A lone tryptophan sits among the hydrophobic side chains of this binding site, with charged residues toward either end. It belongs to an RsbT co-antagonist protein RsbRD N-terminal domain-containing protein from Pseudomonadota.

Target sequence: MYLKEDQVSKWVKGNASAAEFLHMVINISHVWDDLIDKDKSLEDEAVNQCFFDALVRLPRNEFYRKNFDHLNSIMMNSISNWLIATDMEREGGELQLNIAFILRSSYVDLITQSALLIGGQAWASQVGKEVRKLTHHERYEGYLRTLDEEKKARQAAAR

Starting 83-residue minibinder: RRRRHGGGSSVDEILDELEDDIIRNLLTALLFAAFARNGAIIAKESGVANSPVVKSYVSMYLDFAEDALKKAEEKMKEYDAIS

Computed backbone of the complex, before any changes:
């Protein structure tokens, strides 16, 4: 997911450290996804930036340090959900694929939880609905088209 | 990319893919080790290194790193068997 700086800044009420945290972790998660997905090529600069973020910038980020236990719990849940989603996509089935579509984007909950930490539950509810609608509107339609195309290809090959 | 592409034989292509797999899994292991390291450092500095929650997510990051290392080792064995 690619997020604009002004959107992230709005969701964390202008907290620069929180915005920096979200951009770093989302970028790191994107590079990790590309490391696992063999059909993607990785540029050296992207890998170098990812490790600079993970080793140098992230542990020095004030928002991350202040909220360390909370944010890492969400990060671990996001990683576990991504792995579960990968397994469910491999199994197939309409229910499994719908569940996997949500679980693989669990890192988006870091945005909602950052909004919670900064602006409280009412603000987090507003941000959570907005960010989830944005995240899933375009991707869900594409996801369903990809699944339908794969299903048609399998049916054609079976003939 | 540091790997040179030579489109010689299918064996060469398989070895190139295995090398790429090894590198990708090693980078994944390093990434999760970095998260485990960050957790250990910050928990020590914050005086909560013994909390069950801190131990849990440091241990989980290390488990993810170990999984990636095992995959890299499997690819190294495949590489040696073909080369």
């Amino acid at each position: 997911m690619y997020l604009k700086e002004d959107q992230v800044s709005k969701w964390v009420k202008g907290n620069a450290s929180a915005a920096e945290f979200l951009h770093m972790v989302i970028n790191i998660s994107h590079v990790w996804d590309d490391l696992i997905d063999k059909d993607k090529s990785l540029e050296d600069e992207a890998v170098n930036q990812c490790f600079f973020d993970a080793l140098v910038r992230l542990p020095r980020n004030e928002f991350y340090r202040k909220n360390f236990d909370h944010l890492n719990s969400i990060m671990m849940n996001s990683i576990s959900n991504w792995l579960i989603a990968t397994d469910m996509e491999r199994e197939g089935g309409e229910l499994q694929l719908n569940i996997a579509f949500i679980l693989r984007s669990s890192y988006v909950d870091l945005i909602t939880q950052s909004a919670l930490l900064i602006g409280g539950q009412a603000w987090a509810s507003q941000v959570g609905k907005e960010v989830r609608k944005l995240t899933h509107h375009e991707r869900y339609e594409g996801y369903l088209r990809t699944l339908d195309e794969e299903k048609k290809a399998r049916q054609a090959a079976a003939r | 990319r540091r790997r040179r592409h030579g489109g010689g034989s299918s064996v060469d292509e398989i070895l190139d893919e295995l090398e790429d797999d090894i590198i990708r899994n090693l980078l994944t292991a390093l990434l999760f080790a970095a998260f485990a390291r960050n957790g250990a450092i910050i928990a020590k500095e914050s005086g909560v290194a013994n909390s069950p929650v801190v131990k849990s997510y440091v241990s989980m990051y290390l488990d993810f790193a170990e999984d990636a290392l095992k995959k890299a080792e499997e690819k190294m064995k495949e590489y040696d068997a073909i080369s």

All structures and binding outcomes here are predictions, with no affinity measurements behind them. Each variant is made from the current lead, initially the starting design, and compared with it.

Q: What do N38M and I42L do in the binder's first helix?

A: The predicted effect is negative. Methionine rests against target L58, P59 and Y64 but gives up asparagine's hydrogen bond to the target's A54 backbone. Leucine keeps isoleucine's partners. The lost bond may matter, though neither substitution is tested alone.

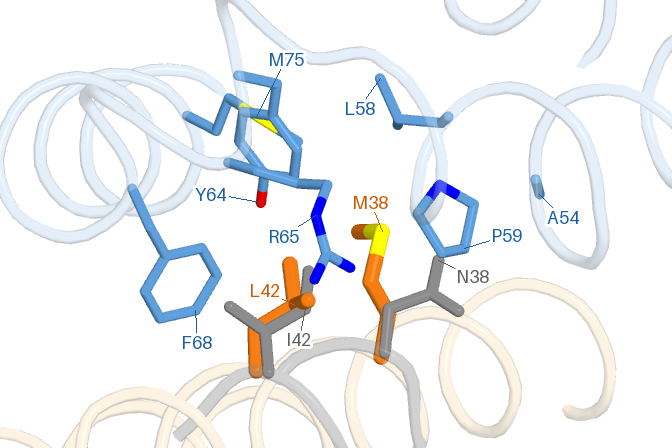
N38M and I42L near target A54, P59, Y64 and F68, with old side chains gray, new ones orange and target residues blue. In every panel, a dashed line is a polar contact in that particular model; the text counts only contacts that most of the models share.

Q: How about L31E, F32L and N38F, in the same helix?

A: These are expected to reduce affinity sharply, and the binder cannot be placed reliably. Its L31 normally nestles against target I28, W32 and F51, so a charge in those oily surroundings is a plausible cause.

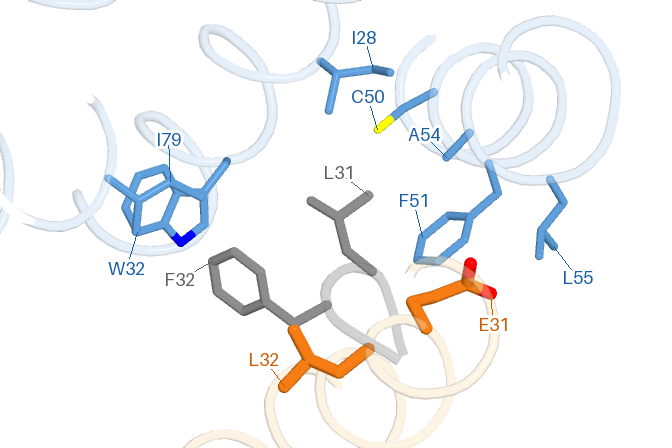
L31E and F32L, overlaid on the lead's pose, near target I28, W32, F51 and I79.

Q: What happens with S46L in the first helix and V54S in the second?

A: The predicted effect is positive, and this variant becomes the current lead. Leucine grazes target R65 and F68, where the old serine had no stable partner, while the new S54 brushes target F68 and D69. Such light contacts do not clearly explain the gain.

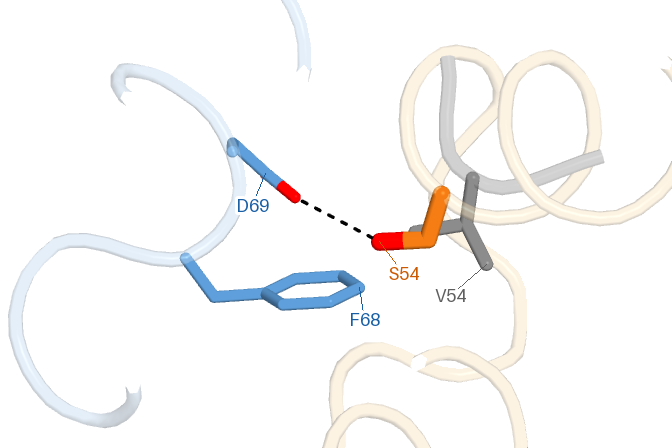
V54S beside target F68 and D69.

Q: How do L31I, F32L and F35V fare?

A: A large reduction in affinity is expected. Binder position 31 loses target I28 and W32, position 32 loses I79, and position 35 loses I28, L58 and M75. Hydrogen bonds from binder R37 and Y61 also disappear. The replacements are all hydrophobic, so size and shape appear to matter too.

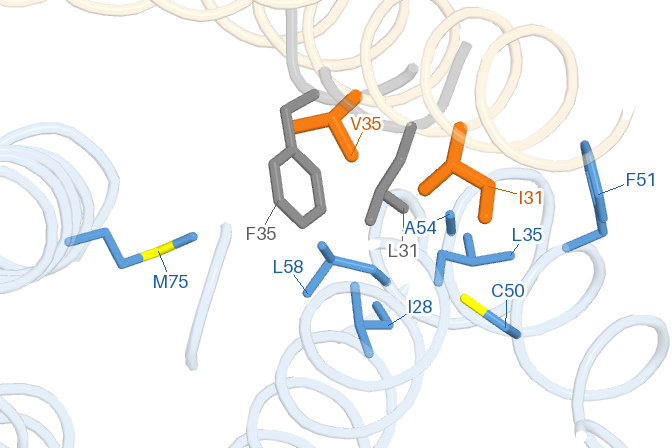
L31I and F35V among target I28, F51, A54, L58 and M75.

Q: What follows from L27R and F32Y?

A: The predicted effect is strongly negative, with no dependable binding orientation. Binder L27 lies against target L35 and F51, probably a poor home for charged arginine. The hydroxyl added near target W32 and I79 could also contribute.

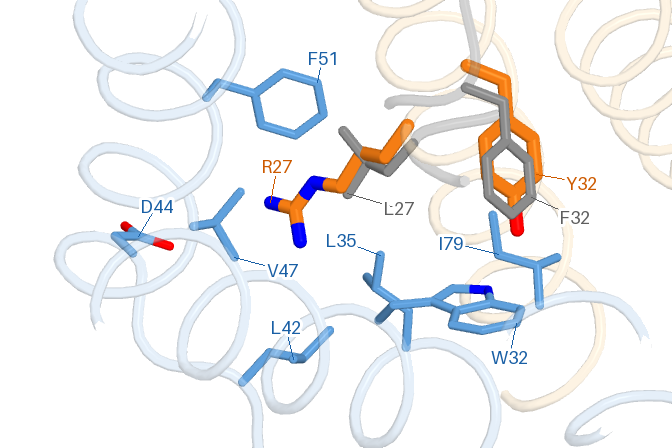
L27R and F32Y, overlaid on the lead's pose, near target W32, L35, F51 and I79.

Q: And T28E, G39H and E45Y, along the first helix?

A: They are expected to reduce affinity greatly, leaving the binder's placement uncertain. T28E puts a charge beside target W32, G39H adds bulk near target F68, and E45Y removes the salt bridge to target R65. Any of these could be responsible.

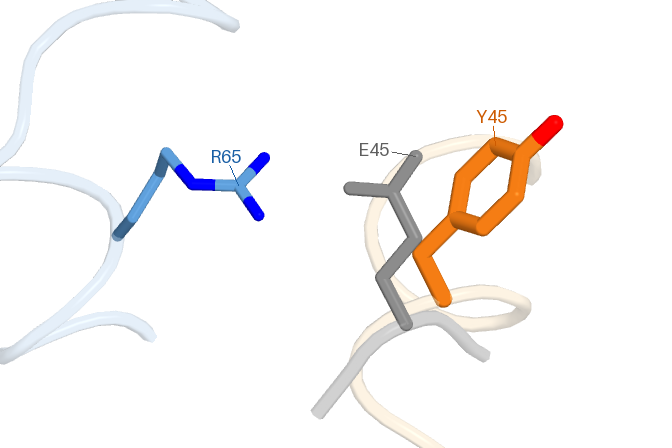
E45Y, overlaid on the lead's pose, beside target R65.

Q: What comes of pairing R24Y with S54A?

A: The predicted effect is negative. Binder R24 donates hydrogen bonds to the backbone of target D34, L35, D37 and K40, where a helix runs into a loop. Tyrosine leans on target L35 and K38 without those bonds, a likely cost. Alanine also drops serine's faint contacts.

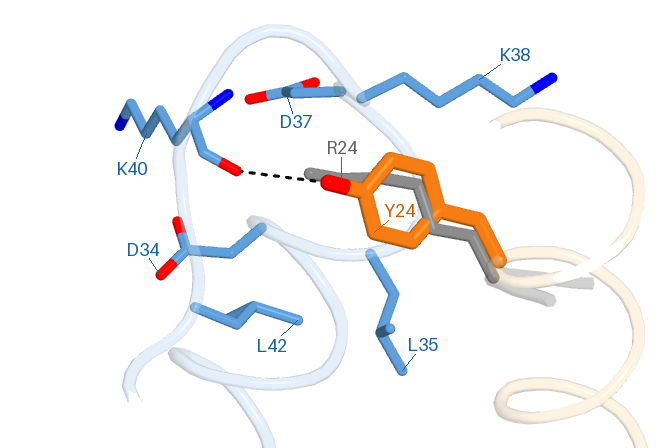
R24Y near target D34, L35, D37, K38 and K40.

Q: Do F32A and V58I change the picture?

A: Predicted affinity is about the same, so the current lead stays. Alanine retains target W32 but loses I79, while binder position 58 has no lasting contact either way. New packing, including binder F35 against target W32, may compensate.

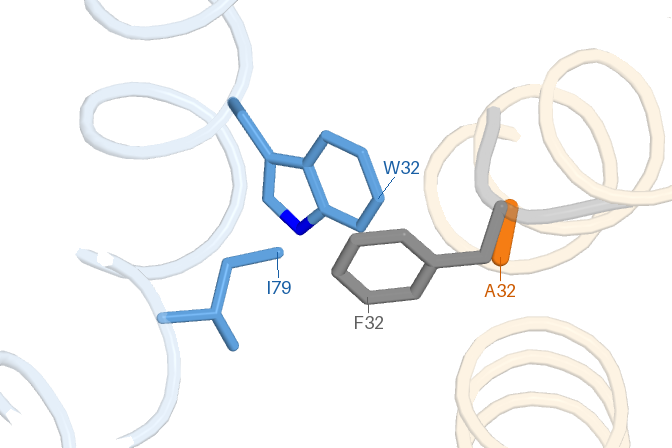
F32A with target W32 and I79.

Q: What about A34I in the first helix, with S56A and F64I in the second?

A: This variant is expected to enhance affinity and becomes the current lead. Where A34 met only target L55, isoleucine also reaches F51 and A54. Binder A56 picks up target M76, while I64 gives up most of phenylalanine's packing. Better filling at position 34 is an appealing explanation, but it is not isolated.

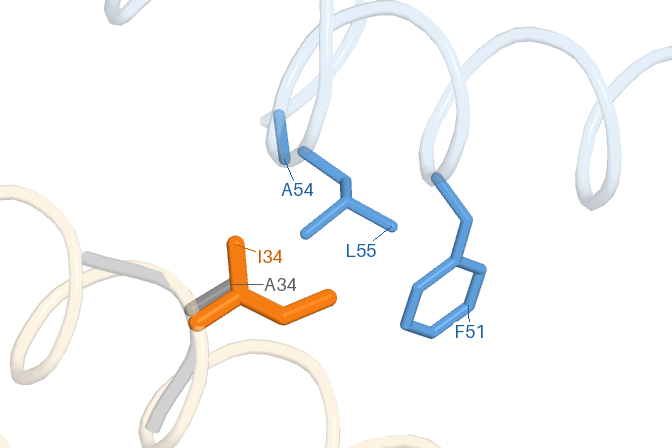
A34I beside target F51, A54 and L55.

Q: Where do G39A and E74K take the design?

A: The predicted effect is neutral, and neither is kept. Like glycine, alanine only skims target F68, and binder position 74 makes no consistent contact with either charge.

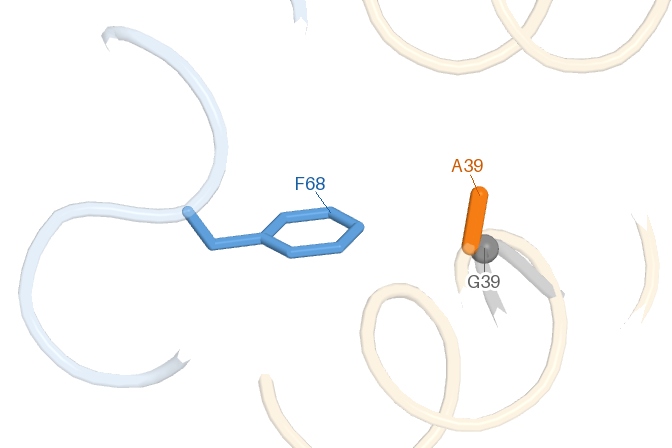
G39A next to target F68.

Q: How does the binder respond to R24Q and A43L?

A: The pair is expected to reduce affinity. Leucine settles against target F68, but the shorter, uncharged glutamine keeps only contact with target L35. As with tyrosine here, arginine's backbone hydrogen bonds vanish, strengthening the inference that they matter.

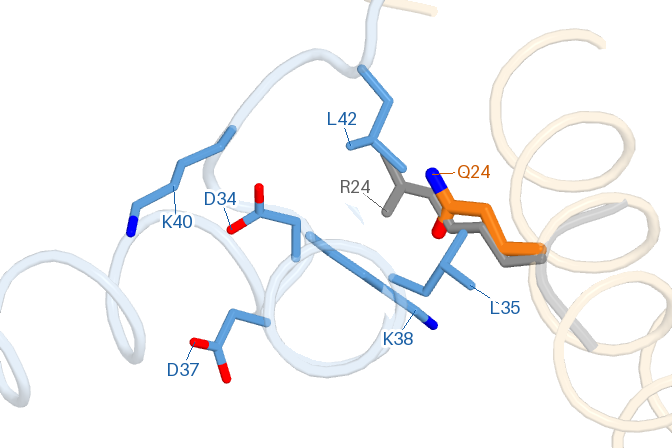
R24Q near target D34, L35, D37, K40 and L42.

Q: What do S9A in a loop and Y61M in the second helix bring?

A: Their predicted effect is positive, and both join the current lead. Methionine keeps target I79 but loses tyrosine's hydrogen bond to target N72; binder position 9 stays out of the interface. The benefit may be indirect, since binder A43 and V48 now pack against target F68, and binder S51 hydrogen-bonds to target D69.

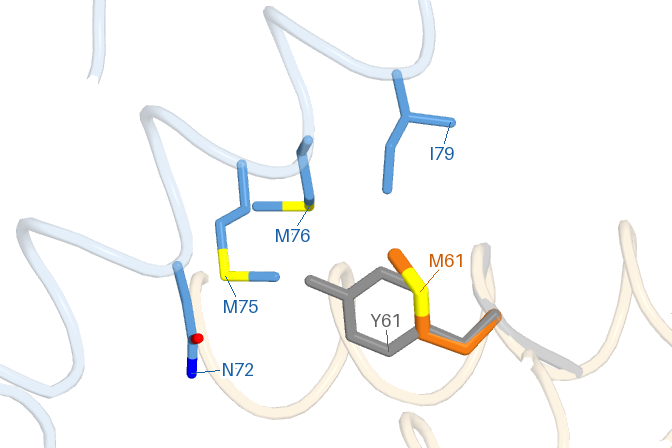
Y61M among target N72, M75, M76 and I79.

Q: What if G39V, I42M and A43Y come together?

A: The predicted effect is negative. Tyrosine gains a hydrogen bond to target N72, but methionine loses isoleucine's hold on target P59 and Y64. The recently gained contacts of binder V48 and S51 also go, suggesting crowding around target F68.

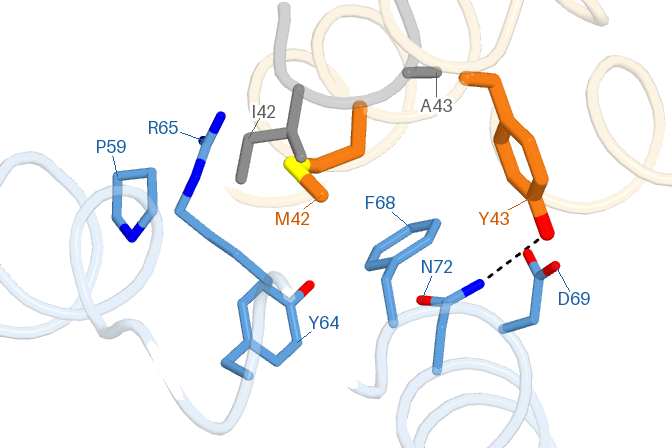
I42M and A43Y near target P59, Y64, F68 and N72.

Q: How do D21A and N38E play out?

A: Affinity is expected to hold roughly steady, and the current lead is unchanged. Alanine forfeits the salt bridge to target K38. Glutamate keeps target P59 but loses the A54 backbone bond. Neither interaction looks essential, so that bond alone probably does not explain the N38M and I42L result.

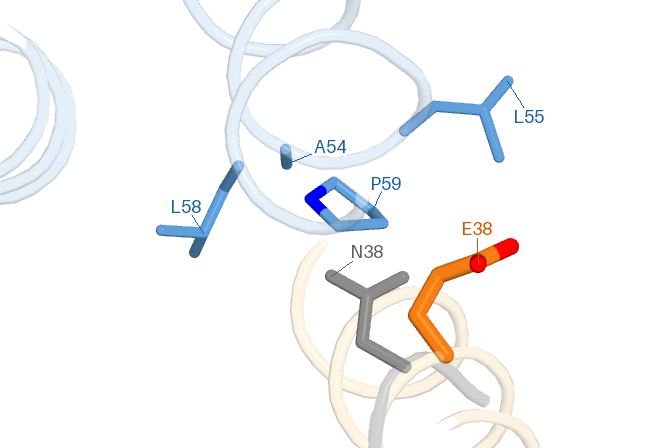
N38E near target A54, L55, L58 and P59.

Q: What is the effect of L31K and A43K?

A: It is predicted to be strongly negative. Lysine 31 leaves target I28 and F51 for W32, lysine 43 hardly reaches target F68, and the binder shifts position. As with L31E, charge on a hydrophobic face is the likely problem.

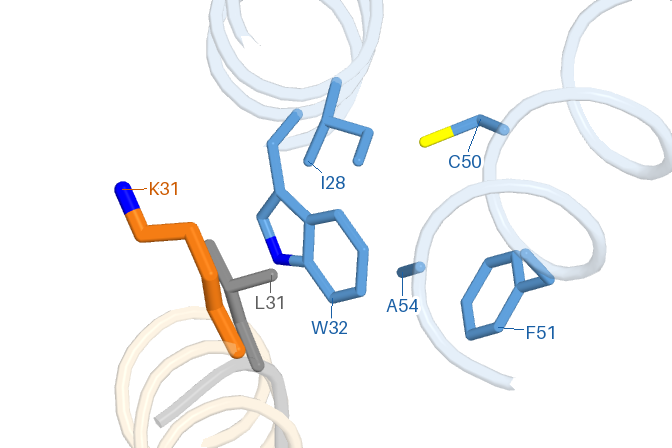
L31K among target I28, W32 and F51.

Q: What results from D21E, L30F and G39I?

A: These substitutions are expected to reduce affinity. Glutamate touches target K38 without the salt bridge, phenylalanine keeps leucine's contact with target F51, and isoleucine meets target F68. Hydrogen bonds from binder R24 to target L35 and binder S54 to target D69 are lost, but no single cause stands out.

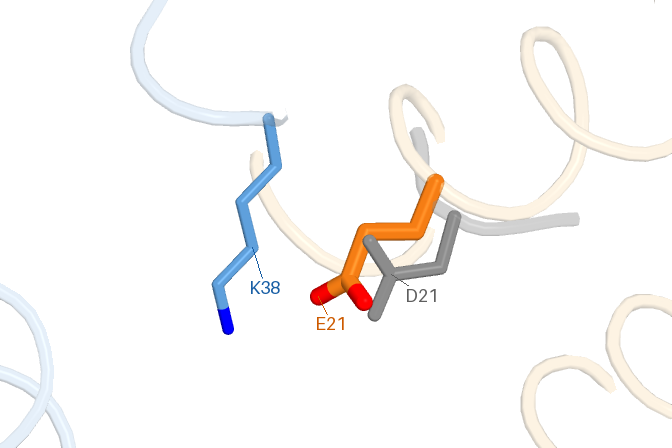
D21E beside target K38.

The best design overall carries S9A, A34I, S46L, V54S, S56A, Y61M and F64I. It has a confidently modelled interface and is expected to bind far better than the start.

Its sequence: RRRRHGGGASVDEILDELEDDIIRNLLTALLFAIFARNGAIIAKELGVANSPVSKAYVSMMLDIAEDALKKAEEKMKEYDAIS

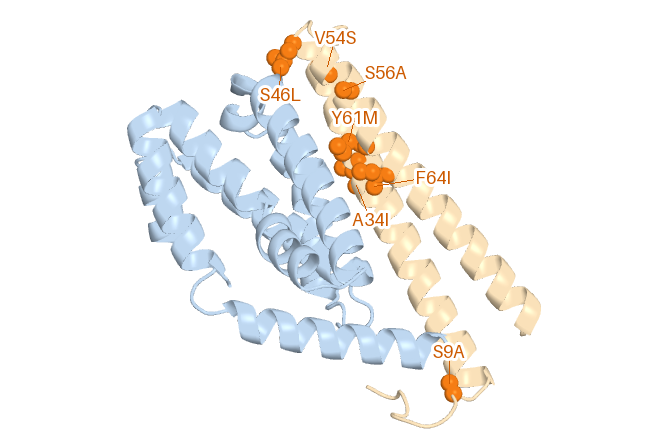
The final complex, with the target pale blue, the binder pale orange and side chains that differ from the start as orange spheres.

For this target, the predictions favor a first helix with a hydrophobic face. Binder L27, L30, L31, I34 and F35 cover the patch formed by target I28, L35, F51, L55 and L58. At one end, they prefer arginine at binder position 24, bonding to the target's backbone. At the other, binder I42, a small A43 and L46 surround target F68, while binder E45 pairs with target R65. On the second helix, binder A56, Y57, M60 and M61 supply mostly nonpolar cover for target M76 and I79.

The binder's F32 ring, D21 salt bridge and N38 hydrogen bond appear more negotiable. Judging from combined substitutions, the things to avoid are charges at binder positions 27 and 31, replacing R24, trimming the hydrophobic cluster around F35, and piling bulky side chains into positions 39 and 43.